A minibinder against thioredoxin

The starting design was a helical minibinder of 73 residues. It laid its first helix across thioredoxin, with support from a loop and from the end of its fourth helix.

Target sequence: MAIEATPANFDEQLGGPMTLVDFWADWCGPCKIMAPVLEQLEQEFGDRIKFVQFDVEQSETIPQRYKVMSIPSLVLFKDGVAKEKVTGIYPKEKLAHYLNRKLAEEK

Starting binder: DLKYKYFVYNLVEYMVRNGEKLPTIEELLKQGYSKKEIEEVIEWALENPELYKKYEKEARKMAEEEKKFKHLQ

Folding the sequences together gives this model.
């Protein structure tokens, strides 16, 4: 189950070796398509990647810090540093392949 | 309103990637937008052309800077 970050605890959530943050909002239609995909990915990868979600209605500052342009956007952090951003919707298989590749690079 | 800002941002990102073609309504529906969302944004844009232009300008600047952050291929 993804951690629901707040502006106050956002930086704290980035403390592990690999974190995937989903920037989303209630009114965002495409975000609703991605939500079940990310839930499935957490079930598969949650022991190796920390899954965090951030509702952009909470703050404009944090999405702007990571140059989140459209939502949904996934930002991949390695050791607390933003490395990549994936924007839009994708099938689970494509995202799983992407995450496996990123985990292999970690090694 | 953040809803309209992010919709315009998405629209510009699509146009930059697709040769400055606007997405069709069918393409927006496939992206997960509802007809209601699309209609609300169109009405908002007609009533707020200066905000639309502001968000469009912001998005184009960011899209140019974001080309090296790769979208999943």
């Amino acid at each position: 189950m993804a951690i629901e970050a707040t502006p106050a605890n956002f930086d704290e959530q980035l403390g592990g070796p690999m974190t995937l943050v989903d920037f989303w909002a209630d009114w965002c239609g495409p975000c609703k398509i991605m939500a079940p995909v990310l839930e499935q990915l957490e079930q598969e990868f949650g022991d190796r990647i920390k899954f965090v979600q951030f509702d952009v209605e909470q703050s404009e500052t944090i999405p702007q810090r990571y140059k989140v342009m459209s939502i949904p956007s996934l930002v991949l952090f390695k050791d607390g540093v933003a490395k990549e951003k994936v924007t839009g919707i994708y099938p689970k298989e494509k995202l799983a392949h992407y995450l496996n590749r990123k985990l292999a690079e970690e090694k | 309103d953040l809803k309209y800002k992010y919709f315009v941002y998405n629209l510009v990102e699509y146009m930059v990637r697709n040769g400055e073609k606007l997405p069709t309504i069918e393409e927006l529906l496939k992206q997960g937008y509802s007809k209601k969302e699309i209609e609300e944004v169109i009405e908002w844009a007609l009533e707020n052309p200066e905000l639309y232009k502001k968000y469009e300008k912001e998005a184009r600047k960011m899209a140019e800077e974001e080309k090296k952050f790769k979208h999943l291929q």

On the binder's first helix, Tyr6 nestled among target Trp27, Val56, Met69, Ser70 and Ile71, while Glu13 hydrogen-bonded to target Ser70. Binder Tyr9, Met62 and Ala63 gathered around target Met69. All structures and outcomes here were predicted computationally, and none was measured in an experiment.

1. Leu2→Tyr and Gly32→Ile in the binder left predicted binding about unchanged. Tyr2 added a backbone hydrogen bond with target Glu57, and loop residue Ile32 leaned on target Pro30. But the pose shifted, and binder Tyr6 lost target Ser70 and Ile71, perhaps offsetting the gains. The start remained the incumbent, the design on which the next trial was built.

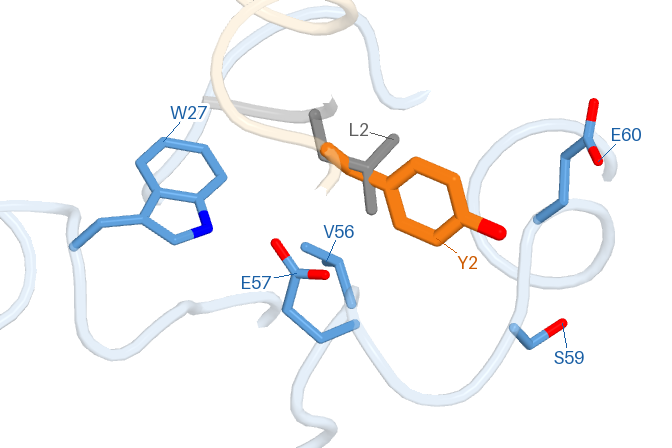
Leu2→Tyr, with the old side chain gray, the new one orange, and target residues including Trp27, Glu57 and Glu60 blue. Only one of the repeated predictions is pictured each time, with dashes for its possible hydrogen bonds; the text follows the consensus of the predictions, so the two can differ.

2. Glu66→Arg made no appreciable difference to predicted binding. This position in the binder's tail loop lost its salt bridge to target Lys85. New contacts elsewhere, including binder Leu72 against target Val86, may have compensated.

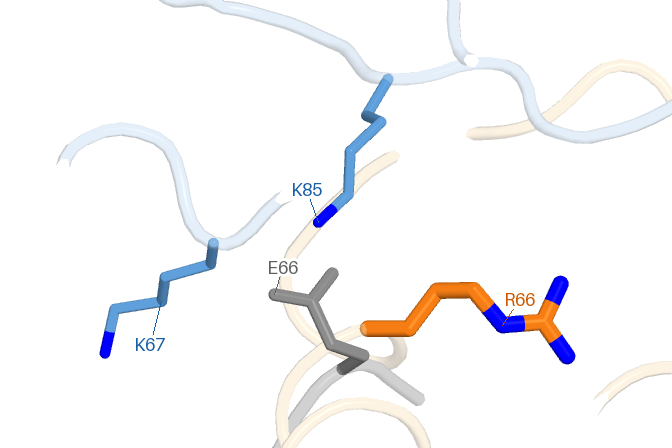
Glu66→Arg beside target Lys67 and Lys85.

3. Lys3→Phe, Gly32→Val and Tyr33→Ile were predicted to destabilize the complex severely. Lys3 had rested against target Trp27, and Tyr33 against target Pro30. The variant could not be placed reliably, so its contacts offered no explanation. Aromatic rings stack well on proline, making the loss of Tyr33 one possible cause.

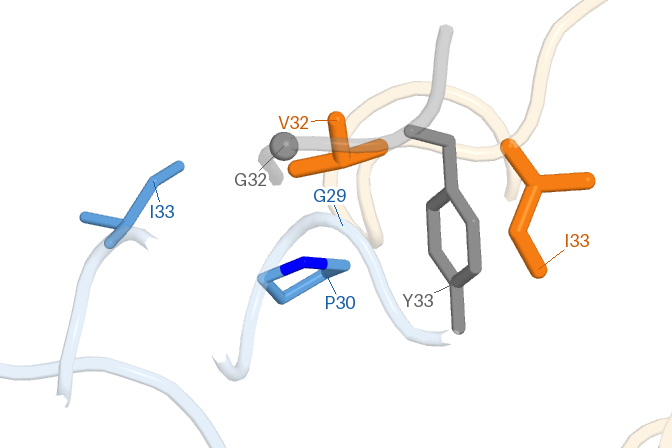
Gly32→Val and Tyr33→Ile with target Gly29, Pro30 and Ile33.

4. With Glu13→Gln and Met62→Arg, predicted binding stayed level. Gln13 kept the hydrogen bond to target Ser70, suggesting that it needed no charge. Arg62 still met target Met69, although it brought a positive charge near target Lys85.

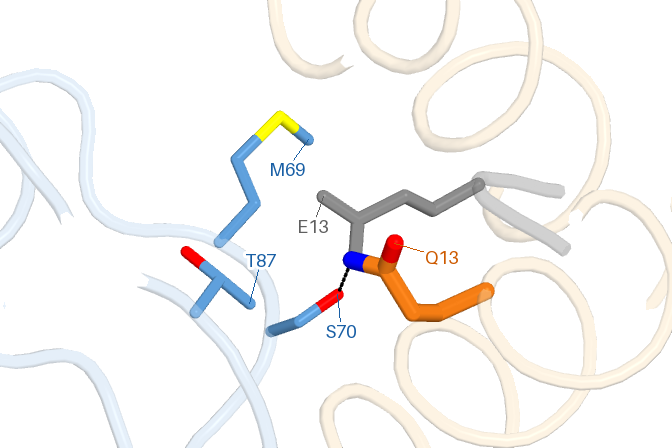
Glu13→Gln near target Met69, Ser70 and Thr87.

5. Lys3→Arg, Glu13→Tyr and Ala63→Val were together predicted to be roughly neutral. Arg3 stayed against target Trp27, and Val63 against target Met69. Tyr13 gave up the hydrogen bond to target Ser70 but lay against target Met69 and Thr87, possibly an even trade.

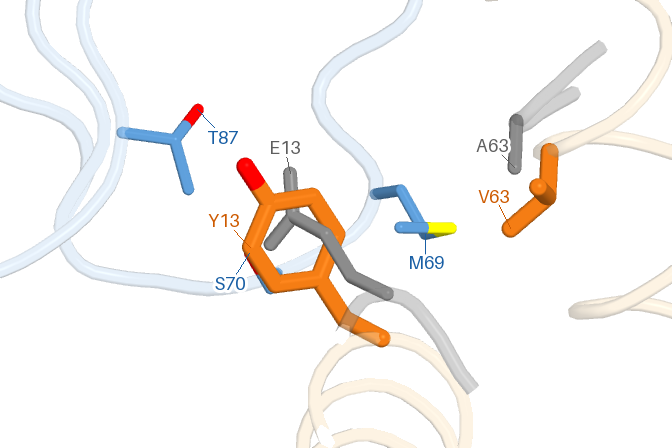
Glu13→Tyr and Ala63→Val with target Met69, Ser70 and Thr87.

6. Ala59→Gly and Ala63→Val, both in the fourth helix, left predicted binding essentially unchanged. Position 59 only grazed target Met69 before and after, and the larger Val63 found no partner beyond that methionine. Binder Glu13 lost its hydrogen bond to target Ser70, while binder Leu2 reached target Trp27.

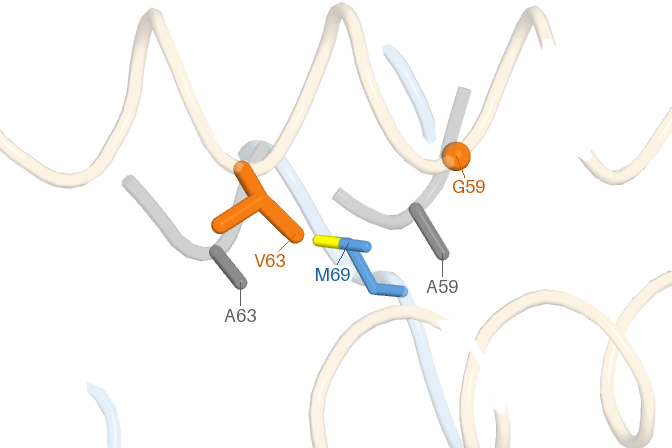
Ala59→Gly and Ala63→Val beside target Met69.

7. Ile42→Leu and Lys68→Asn improved predicted binding, and this variant became the incumbent. Neither position 42, in the third helix, nor position 68, in the tail, held a consistent target contact before or after. Farther along the tail, however, Phe69, Leu72 and Gln73 engaged target Lys85, Val86 and Lys94, respectively. The benefit was probably indirect and could not be assigned to either mutation.

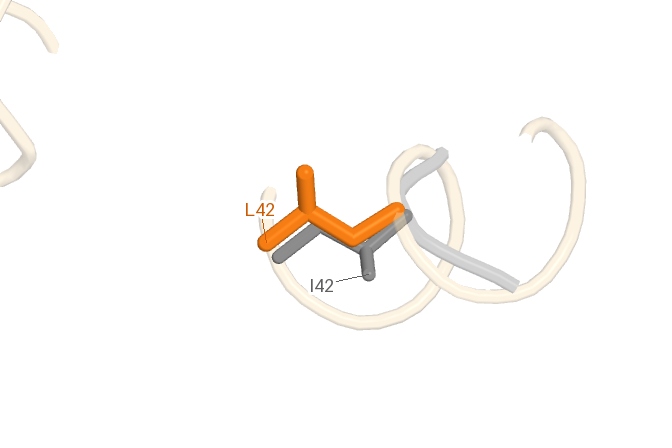
Ile42→Leu, with no target residue near enough to draw.

8. Leu2→Pro and Glu13→Ile reduced predicted binding. In the incumbent, Leu2 touched target Trp27, Glu57 and Glu60, and Glu13 hydrogen-bonded to target Ser70. No dependable arrangement emerged for the variant. Proline's shorter reach or isoleucine's lack of a polar group could have contributed.

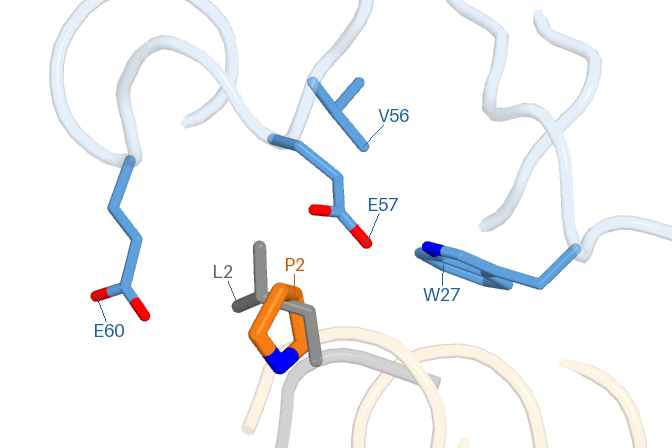
Leu2→Pro with target Trp27, Val56, Glu57 and Glu60.

9. Leu2→Phe, Tyr9→Lys and Lys70→Leu were predicted to destabilize the complex. Phe2 kept target Glu57 and Glu60 but lost target Trp27. Lys9 still met target Met69, though it may have suited methionine less well than an aromatic ring. Leu70 replaced glancing contacts with packing against target Val86 and Tyr98, which did not rescue the combination.

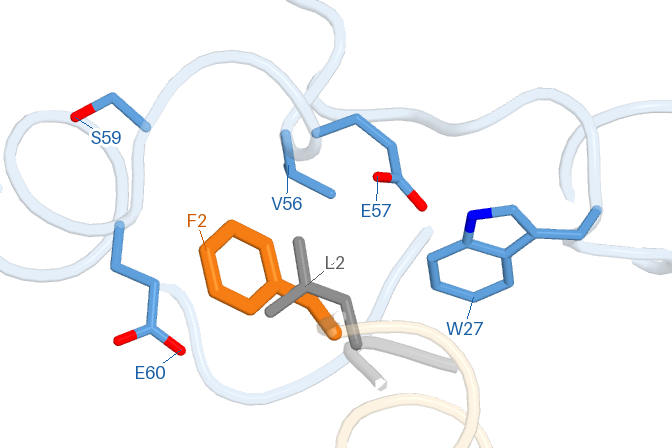
Leu2→Phe near target Trp27, Glu57 and Glu60.

10. After Gln73→Asn, predicted binding was much the same, and the incumbent stood. The binder's last residue kept its backbone hydrogen bond with target Lys94, an interaction that presumably depended little on side-chain length.

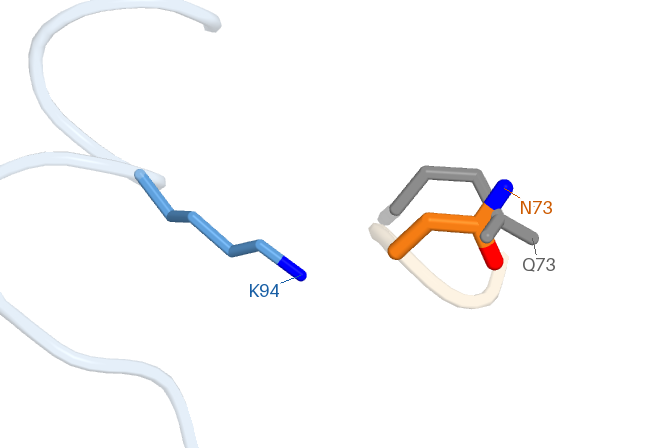
Gln73→Asn beside target Lys94.

11. Leu2→Ile, Glu13→Ser and Tyr33→Glu lowered predicted binding. The old residues had engaged the target around Trp27, Ser70 and Pro30, respectively. With three contact sites altered at once and the variant's placement uncertain, the cause remained unresolved.

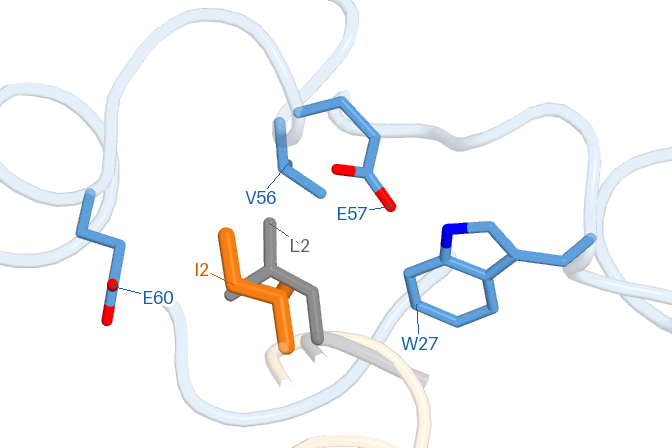
Leu2→Ile with target Trp27, Val56, Glu57 and Glu60.

12. Glu66→Asp was predicted to stabilize the complex greatly and was carried forward. Shorter by one methylene, aspartate kept the salt bridge to target Lys85 and also settled against target Lys67. On the binder's first helix, Asn10 gained a hydrogen bond to target Ser70, while Glu13 gained one to that serine's backbone and a salt bridge to target Lys85. Since arginine at position 66 had cost little, the gain probably reflected geometry that allowed this polar network, more than charge alone.

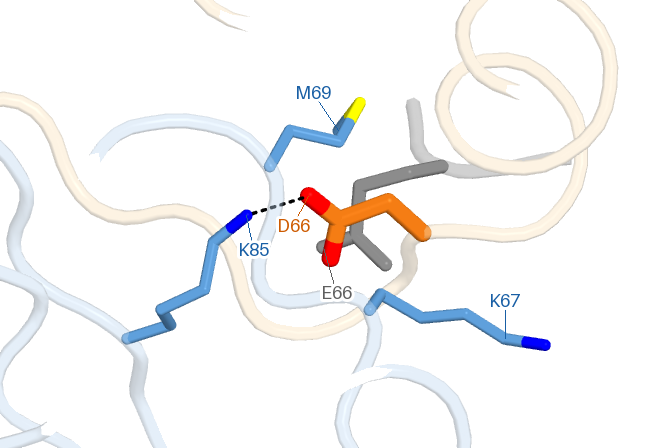
Glu66→Asp among target Lys67, Met69 and Lys85.

13. Glu37→Ser, Phe69→Tyr and Gln73→Asn improved predicted binding, and all three entered the incumbent. In the third helix, position 37 lost its hydrogen bond to the backbone of target Gly29. Tyr69 only brushed target Lys85, and Asn73 kept the backbone bond with target Lys94. The gain may have come from neighbors in the tail, where His71 hydrogen-bonded to target Tyr90 and Leu72 reached target Lys94. No single mutation could be credited, though Gln73→Asn alone had earlier been neutral.

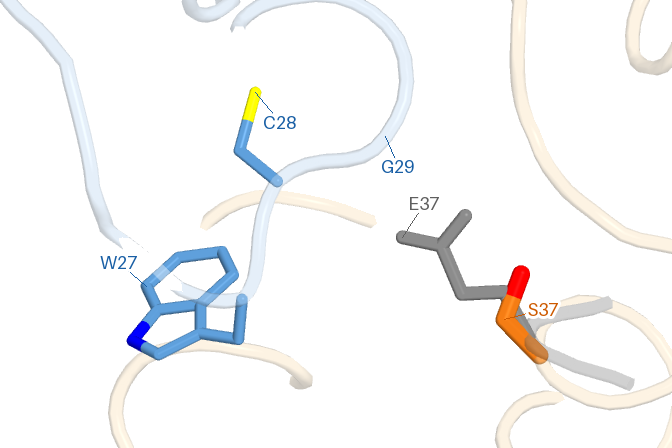
Glu37→Ser near target Trp27, Cys28 and Gly29.

14. Gln31→Gly sharply reduced predicted binding. Both residues merely skimmed target Pro30, Ile33 and Ile89, so local contacts explained little. Glycine may have loosened the second helix, where it sat. Farther away, binder Asn10 and Glu13 lost their recently gained bonds to target Ser70 and Lys85.

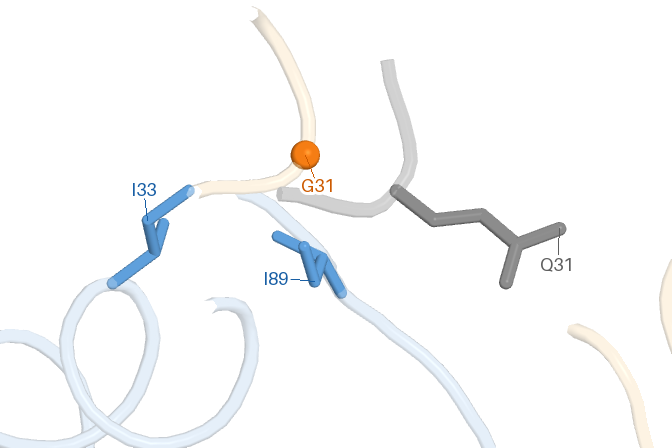
Gln31→Gly with target Ile33 and Ile89.

15. Lys3→Phe, Tyr69→Lys and Lys70→Glu were predicted to destabilize the complex strongly. Phe3 retained contact with target Trp27, and Lys69 remained peripheral. Glu70 turned a like-charge encounter with target Arg101 into a salt bridge, but now faced the negative charge of target Glu84. It also lost packing against target Val86 and the backbone pairing with target Lys85. The network around binder Asn10 and Glu13 thinned too, so several losses may have combined.

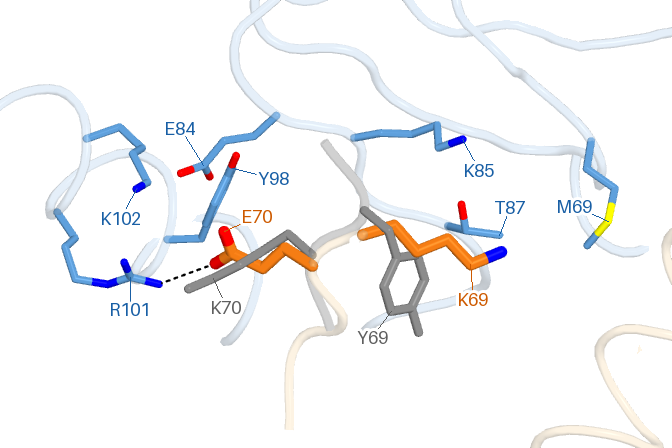
Tyr69→Lys and Lys70→Glu near target Glu84, Lys85 and Arg101.

16. With Lys70→Tyr, predicted binding was reduced. Tyrosine preserved lysine's packing and backbone pairing, reached target Tyr98 and hydrogen-bonded to target Arg101. Yet binder His71 and Leu72 both lost hydrogen bonds to target Tyr90, suggesting that the ring was accommodated at its neighbors' expense.

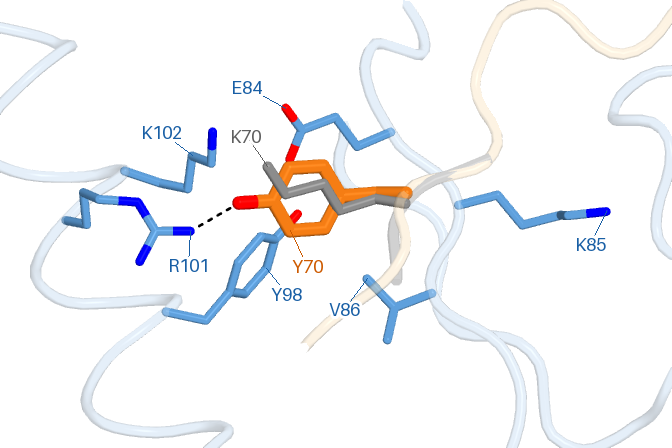
Lys70→Tyr among target Glu84, Val86, Tyr98 and Arg101.

The best design overall came from trial 13, with predicted binding greatly improved over the start. It carried Glu37→Ser, Ile42→Leu, Glu66→Asp, Lys68→Asn, Phe69→Tyr and Gln73→Asn.

Final binder: DLKYKYFVYNLVEYMVRNGEKLPTIEELLKQGYSKKSIEEVLEWALENPELYKKYEKEARKMAEEDKNYKHLN

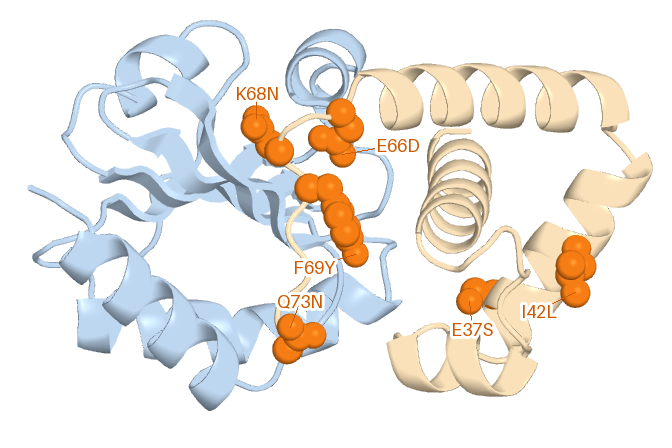
The final complex, with the target pale blue, the binder pale orange, and side chains that differ from the start as orange spheres.

Against this thioredoxin, the predictions favored a binder with aromatic and nonpolar anchors: Tyr6 against target Trp27, Val56 and Ile71, Tyr33 against target Pro30, and Tyr9, Met62 and Ala63 around target Met69. They also favored hydrogen-bonding side chains at binder positions 10 and 13 for target Ser70 and, most clearly, a short acidic residue at 66 beside target Lys67 and Lys85.

The favored tail ran along a target strand, with binder Asn68 and Lys70 pairing backbone to backbone with target Lys85. Beyond them, His71 offered a hydrogen bond to target Tyr90, and hydrophobic Leu72 sat among target Val86, Tyr90, Lys94 and Tyr98.

The predictions argued against glycine at binder position 31 and tyrosine at 70. Less certainly, since these mutations came in groups, they disfavored other replacements of Lys70, phenylalanine at 3, and removing the rings at 9 or 33. An added local contact was generally a poor trade when it cost the hydrogen bonds around target Ser70, Lys85 or Tyr90.